Q: The target is an RNA ligase family protein from Actinomycetes: MPSAEVRRAVMLRGSLGPVATAALAGGVDALRGFTLEVGRPVKPMLAASAPSVDEAFGKLKAEAAVEWKLDGIRAQVHVSGGEVRVFTRTLDEITARLPEVVEAVRGLPARAAVFDGELIALRPDGRPHPFQVTAARTATRTAKNTEPVPLSVYLFDVLHLDGTDLLDAPGADRNAALARVVPEELRMPRVVTGDPARAKEVFDEAVARGHEGVVVKSLDTPYTAGGAAPDGSR

The starting minibinder is: MKFSKEKIDEFEYQLEQLLKENDKKNGFVSGGYVLFSKKSIKKKGGKKFEDYEEYEKKFQKELEKLFKLFRQ

Modelled complex:
């Protein structure tokens, strides 16, 4: 039993009972029967830490996507006809709290989609507000009479688009699909390069703008969720 | 192949423990590598680079042992 097949099925279902039954009784073929469904959120893909650009590229040994790492809230965005639904990293639905995000996504030329992205509160100069400002948009508690800070949306992956499932597609194919329907201003800043010096420049730019750093992503691998560790790091 | 409810429940429990233990140690990810600024590293308590391929090999071996136990 390949571990990747078990992890994929757990990502898609979130409930271990059906996965355990399928794996034991039906093996790999039964596990491959679990599919992505628009409107059913899945566990998100996570990234490992690396101490340097050189070590990240040493592991990948290929051209990679270098994206900004924002300190916002992870969002999984589902589109079905005219309906847009937004889920957190923990798969809680927060659609009703984010009308500006719903409106931005409703304007995209996609009839059916599952996007992965980051939501963040930005100041007028484009620098991030403190994380607590962003996180307040997901709270259920009524704040005192203050003007809500709008969230900006930065999409960086797509798992389904207009009847095509992209979960098992390479990162390069998912990136191309994303670019066909999401305008540059709603995409995570990204540079494709095999050059560590170029990746270092992207890192310095993100940090100069007040962001956490970058994510160096494989272009050759499918979308794969990490485990649900409490701290997400180790 | 036919399995009793008790056998499926025990397999599910053992699989759950294996997944939790692996996730607690690895924070396993296959999507890429995050590079944090020095300021962000201090905030997060200083992280070390890990070889997640080695941890995944270990998880694969434990998973195979679990399947062997319950299918035989």
């Amino acid at each position: 039993m390949p571990s990747a097949e078990v992890r994929r099925a757990v990502m898609l279902r979130g409930s271990l009972g059906p996965v355990a039954t399928a794996a034991l009784a039906g093996g790999v073929d039964a596990l491959r029967g679990f599919t992505l469904e628009v409107g059913r959120p899945v566990k998100p893909m996570l990234a490992a830490s690396a101490p340097s650009v050189d070590e990240a590229f040493g592991k990948l040994k290929a051209e990679a996507a270098v994206e900004w790492k924002l300190d916002g809230i992870r969002a999984q965005v589902h589109v079905s006809g005219g309906e847009v639904r937004v889920f957190t990293r923990t798969l809680d639905e927060i659609t009703a709290r984010l009308p500006e995000v719903v409106e931005a996504v409703r304007g995209l030329p996609a009839r059916a989609a599952v996007f992965d992205g980051e939501l963040i509160a930005l100041r007028p100069d484009g620098r991030p507000h403190p994380f607590q400002v962003t996180a307040a948009r997901t709270a259920t508690r009524t704040a005192k009479n203050t003007e809500p800070v709008p969230l900006s949306v930065y999409l960086f992956d797509v798992l389904h688009l207009d009847g095509t499932d992209l979960l098992d597609a390479p990162g390069a194919d998912r990136n191309a699909a994303l670019a066909r329907v999401v305008p540059e201003e709603l995409r995570m800043p990204r540079v494709v390069t095999g050059d560590p010096a170029r990746a270092k420049e992207v890192f310095d730019e993100a940090v100069a703008r007040g962001h956490e750093g970058v994510v160096v992503k494989s272009l050759d691998t499918p979308y794969t969720a990490g485990g649900a560790a409490p701290d997400g790091s180790r | 192949m036919k399995f009793s409810k008790e056998k499926i429940d025990e397999f599910e429990y053992q699989l759950e423990q294996l997944l939790k233990e692996n996730d607690k140690k690895n924070g396993f990810v296959s999507g890429g590598y995050v590079l944090f600024s020095k300021k962000s590293i201090k905030k997060k308590g200083g992280k070390k680079f890990e070889d997640y391929e080695e941890y995944e090999k270990k998880f694969q071996k434990e998973l195979e042992k679990l399947f062997k136990l319950f299918r035989q």

Where do they meet?

A: The binder's strand pairs with target strands around A48 and V214, while its helices rest against the target's N-terminal helices. All structures and effects here come from comparing computed predictions, not from measurement.

Q: What does the first step, F28M/V34I in the binder, do?

A: Predicted binding hardly changes, so the start remains the working design. Binder residue 34 trades backbone bonds with target A48 and A50 for one with V216, suggesting that the strand slips along its partners. Residue 28 leaves target R7 and finds only glancing contacts.

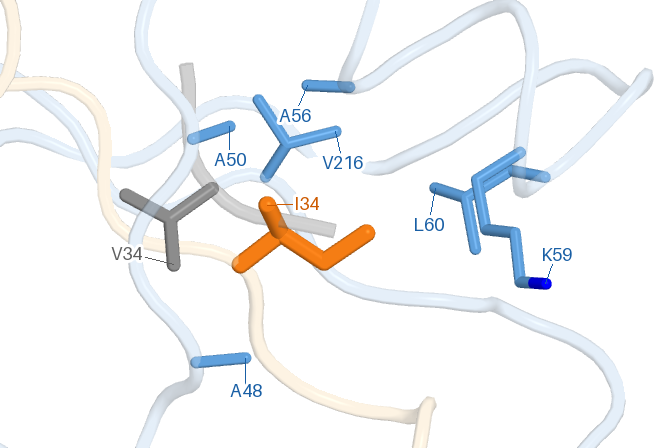
V34I near target A56, L60 and V216, with the old binder overlaid on the new pose, the old side chain gray, the new orange and the target blue. Here and below, any dashes link polar atoms that lie close in one sampled model; the text follows the consensus of the predictions, so the two can differ.

Q: And F28M/G32N/F36V?

A: This is predicted to improve binding and becomes the working design. The pose shifts, and the flexible binder M28 settles against target M11, K43, L46 and A225. Binder N32 makes a backbone bond to target S218, while residue 36, now smaller, moves from target E212 to S52, V53 and F203. Binder Y33 relocates to target M45 and A47. The rearranged strand probably fits better, though no substitution can be credited alone.

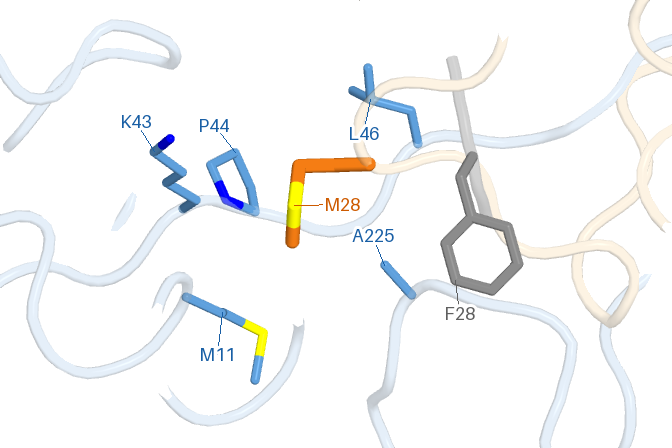
F28M among target M11, K43, L46 and A225, with the old binder overlaid on the new pose.

Q: What about V29F/V36I/K38R/E53D?

A: Modelled binding stays level, and none is kept. Binder I36 adds packing against target V216, and D53 forms a salt bridge with target K59, but F29 loses a backbone bond to target G226. Binder R38 simply repeats the lysine's contacts.

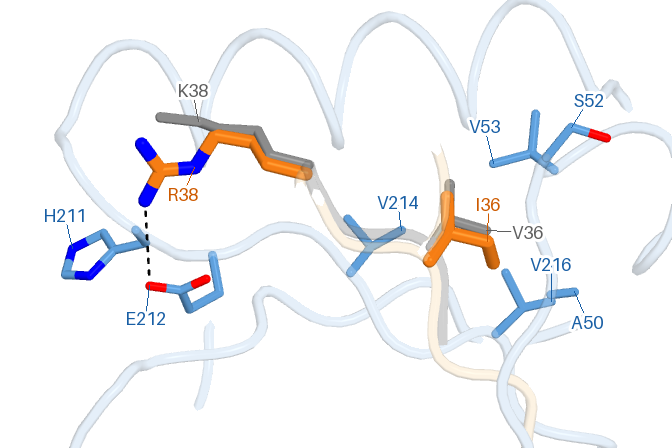
V36I/K38R beside target V53, E212, V214 and V216.

Q: How does I8Y/Y33W fare?

A: It leaves predicted binding much the same and is set aside. Binder Y8 reaches target L24 and A25. The larger W33 ring adds target F156, V215 and Y223 but gives up the tyrosine's hydrogen bonds to target D157 and R174, perhaps an even trade.

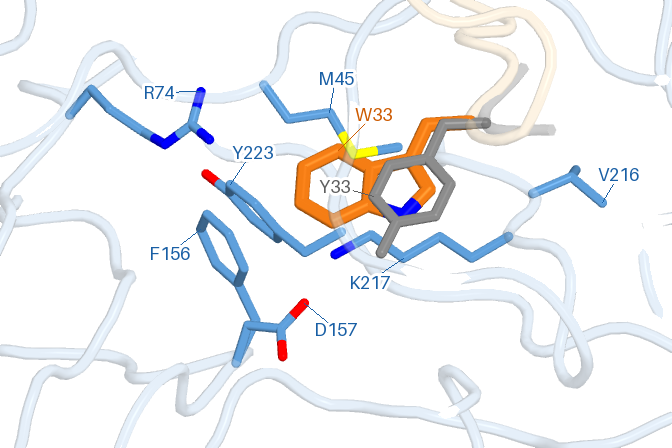
Y33W among target M45, F156, D157 and Y223.

Q: And N22L/Y33W/K38P?

A: No real change in binding is predicted, so the working design stands. Binder L22 replaces a hydrogen bond to target R7 with packing, and W33 makes the same trade as before. Binder P38 gains target F203 but, lacking an amide hydrogen, loses the backbone bond to target E212.

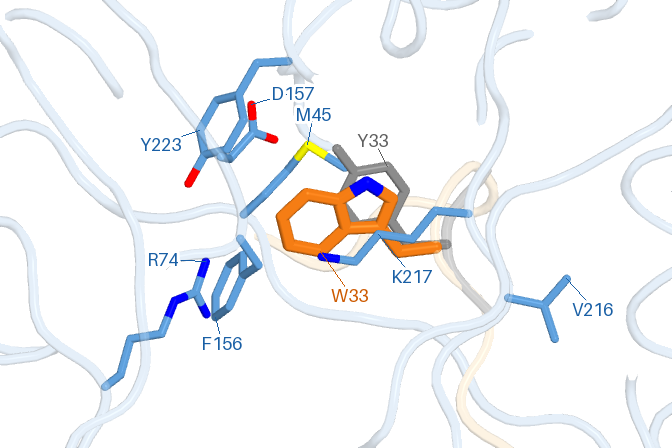
Y33W beside target F156, K217 and Y223.

Q: What about just Y33W/K38P?

A: Predicted binding again holds steady, and the pair is dropped. Both residues repeat their contacts from the previous step, which suggests that N22L matters little in this setting.

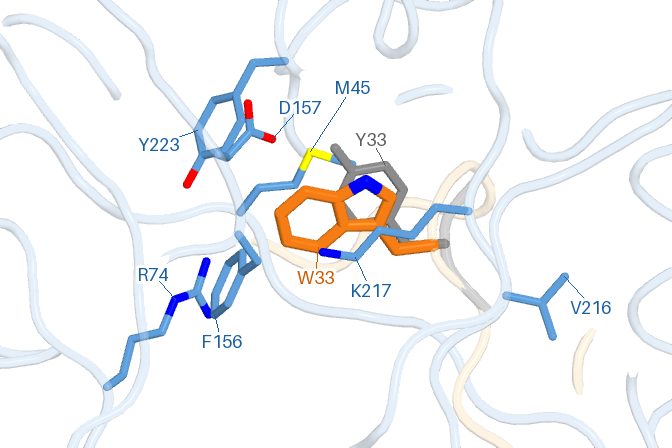
Y33W near target M45, V216 and K217.

Q: What comes of I8Y/F49Y?

A: Binding is predicted to improve, and both are carried forward. Binder Y49 keeps target A48, adds K59 and makes a backbone bond to S49. Binder Y8 only grazes the target, but nearby E12 now hydrogen-bonds to target T21, and both E12 and L15 meet target L24. Either region could supply the gain.

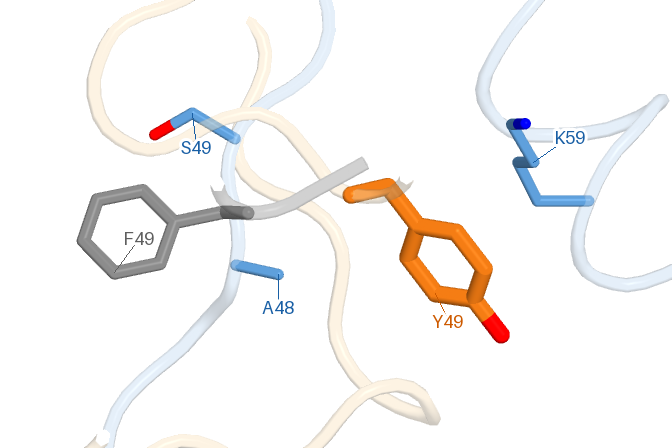
F49Y beside target A48, S49 and K59.

Q: And E16M/V36I/E50P/Y52N?

A: This set is predicted to impair binding and is discarded. Binder M16 gains target P230, but the short N52 loses the tyrosine's packing and hydrogen bonds at target G226 and G227. Proline may also strain the binder's second helix, while I36 changes little. The bond from binder E12 to target T21 disappears too.

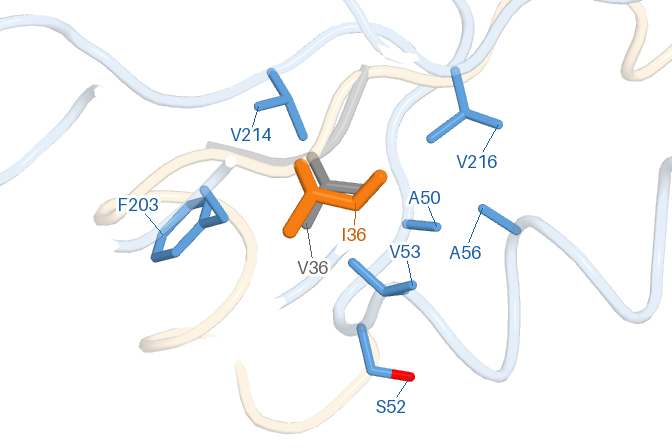
V36I among target S52, V53, F203 and V214.

Q: What does E16R/Y33W/K42P do?

A: It impairs predicted binding, so nothing is kept. Binder R16 lies against target L16, W33 makes its familiar contacts, and P42 brushes target S49. Binder E12 and L15 lose their contacts with target L24, and E12 its bond to T21, so a disturbed first helix may be responsible.

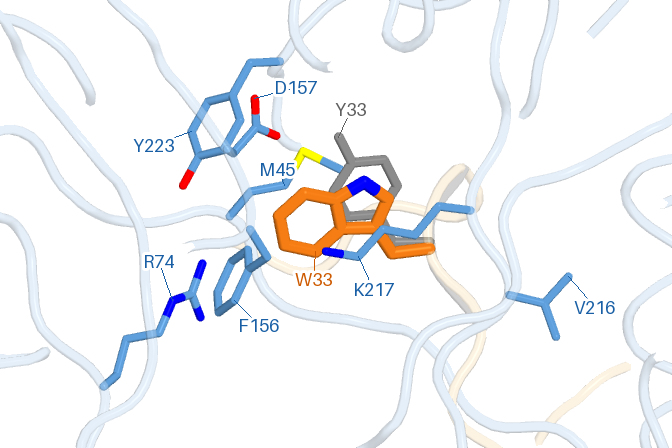
Y33W with target M45, F156 and Y223.

Q: How about D23N/Y49Q/Y52S/F70T?

A: It is predicted to impair binding severely and is rejected. The binder cannot be placed reliably, so only the old contacts offer clues. Binder D23 loses the charge that pairs with target K43, and the aromatic rings facing target A48, G226 and L24 all give way to smaller polar groups.

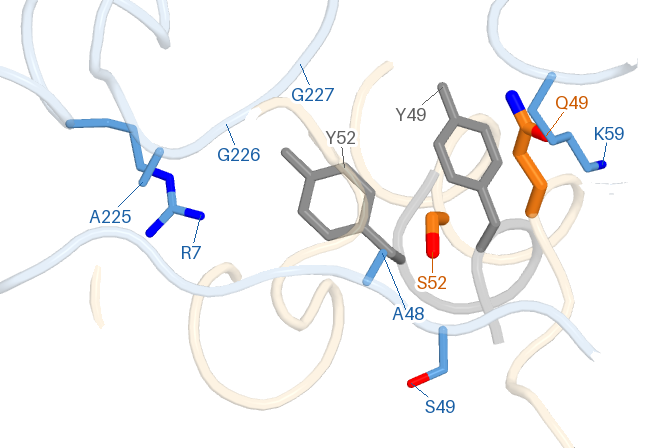
Y49Q/Y52S overlaid on the earlier pose, near target A48, K59, G226 and G227.

Q: And V34I/S37H/F59T?

A: Modelled binding is greatly impaired, and the working design stays. Binder I34 and H37 keep their partners, but T59 scarcely reaches target S3 and R7, which the phenylalanine covers. Losing that ring is a plausible cause, although binder E12 also loses its bond to target T21.

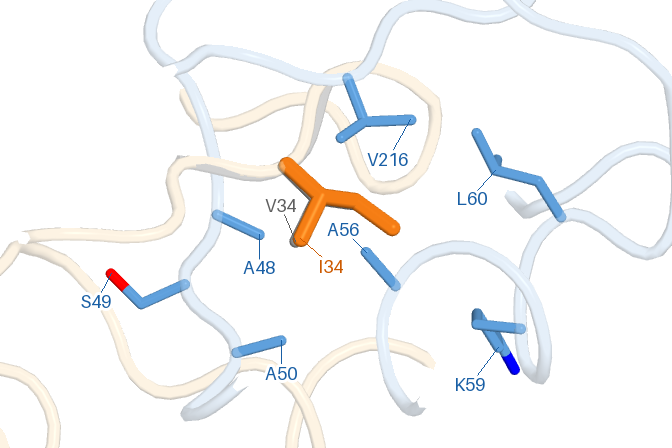
V34I among target A50, A56, K59 and L60.

Q: What happens with Y33W/V34I/K47I?

A: The prediction is for essentially unchanged binding, so these are not adopted. Binder W33 and I34 broaden their packing, while the first helix sheds some. Residue 47 holds target S49 through its backbone, which isoleucine can do as well as lysine.

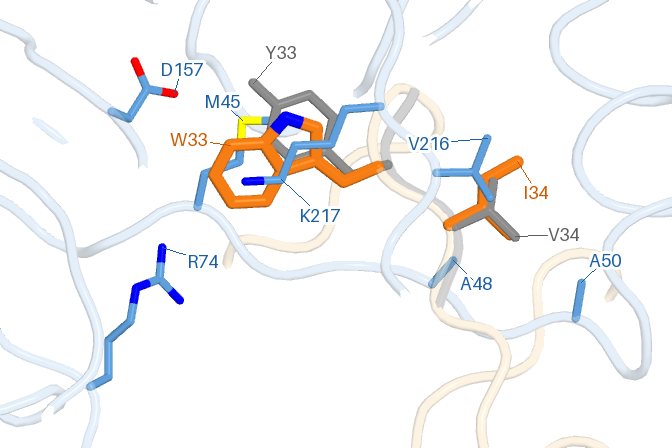
Y33W/V34I near target M45, A48, V216 and K217.

Q: And V34I/E56L?

A: The pair is predicted to impair binding and is left behind. Binder L56 still touches target R7 but cannot form the glutamate's salt bridge. Since V34I also appears in neutral steps, the lost charge is the likelier cause. Binder E12 again lets go of its bond to target T21.

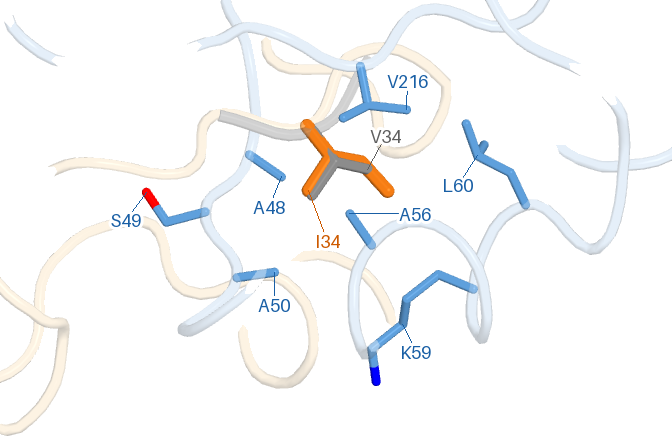
V34I beside target S49, A56, L60 and V216.

Q: What of L15G/K44R/G45E/E50D?

A: These are predicted to impair binding sharply, and none is retained. No dependable pose emerges. Glycine removes the leucine side chain lying against target A20 and L24 and may loosen the helix. The other positions have little contact to lose, though they cannot be ruled out.

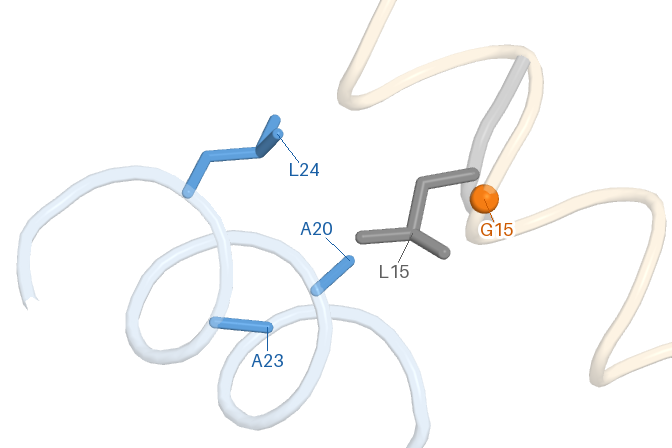
L15G overlaid on the earlier pose, near target A20, A23 and L24.

Q: And Y33W/V34I/K42P/G46V?

A: This combination is predicted to improve binding and becomes the working design. Binder W33 adds target F156, V215 and Y223, and I34 adds target K59. Binder S37 and K38 gain hydrogen bonds to target E212 and the H211 backbone, respectively. Binder P42 and V46 only skim target S49, but might stiffen their loop. All except G46V appear in steps without a gain, so the contacts do not fully explain this one.

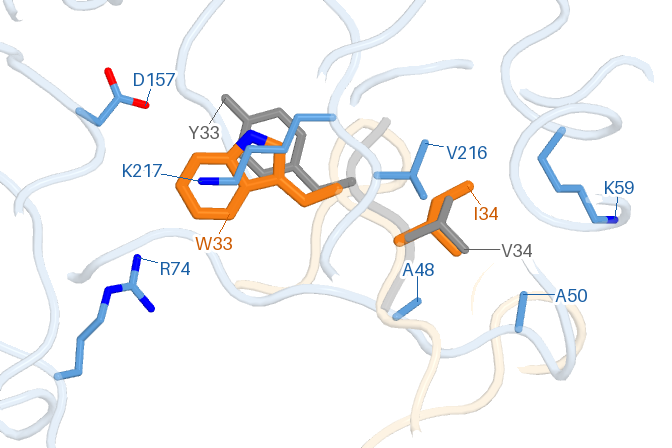
Y33W/V34I near target A48, K59, V216 and K217.

Q: Which design is best overall?

A: The one carrying I8Y/F28M/G32N/Y33W/V34I/F36V/K42P/G46V/F49Y, predicted to bind far better than the start: MKFSKEKYDEFEYQLEQLLKENDKKNGMVSGNWILVSKKSIPKKGVKKYEDYEEYEKKFQKELEKLFKLFRQ

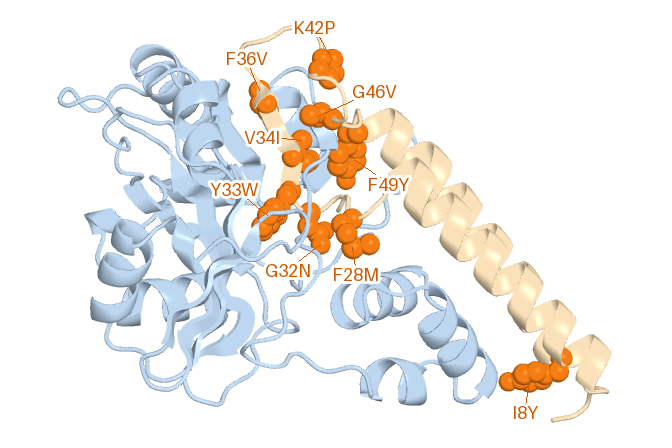
The final complex, with the target pale blue, the binder pale orange and side chains that differ from the start as orange spheres.

Q: What does this target want from a binder?

A: The predictions favor a strand whose backbone pairs with target A48, A50, V214 and V216. In combination, they favor binder methionine at 28, asparagine at 32, an aromatic at 33 and branched hydrophobic residues at 34 and 36. On the binder's helices, they favor leucine at 15, aromatics at 49, 52, 59 and 70, and glutamates at 12 and 56, facing target T21 and R7. They disfavor sets that shrink those aromatics, remove the charge at 56, or put glycine or proline into the helices.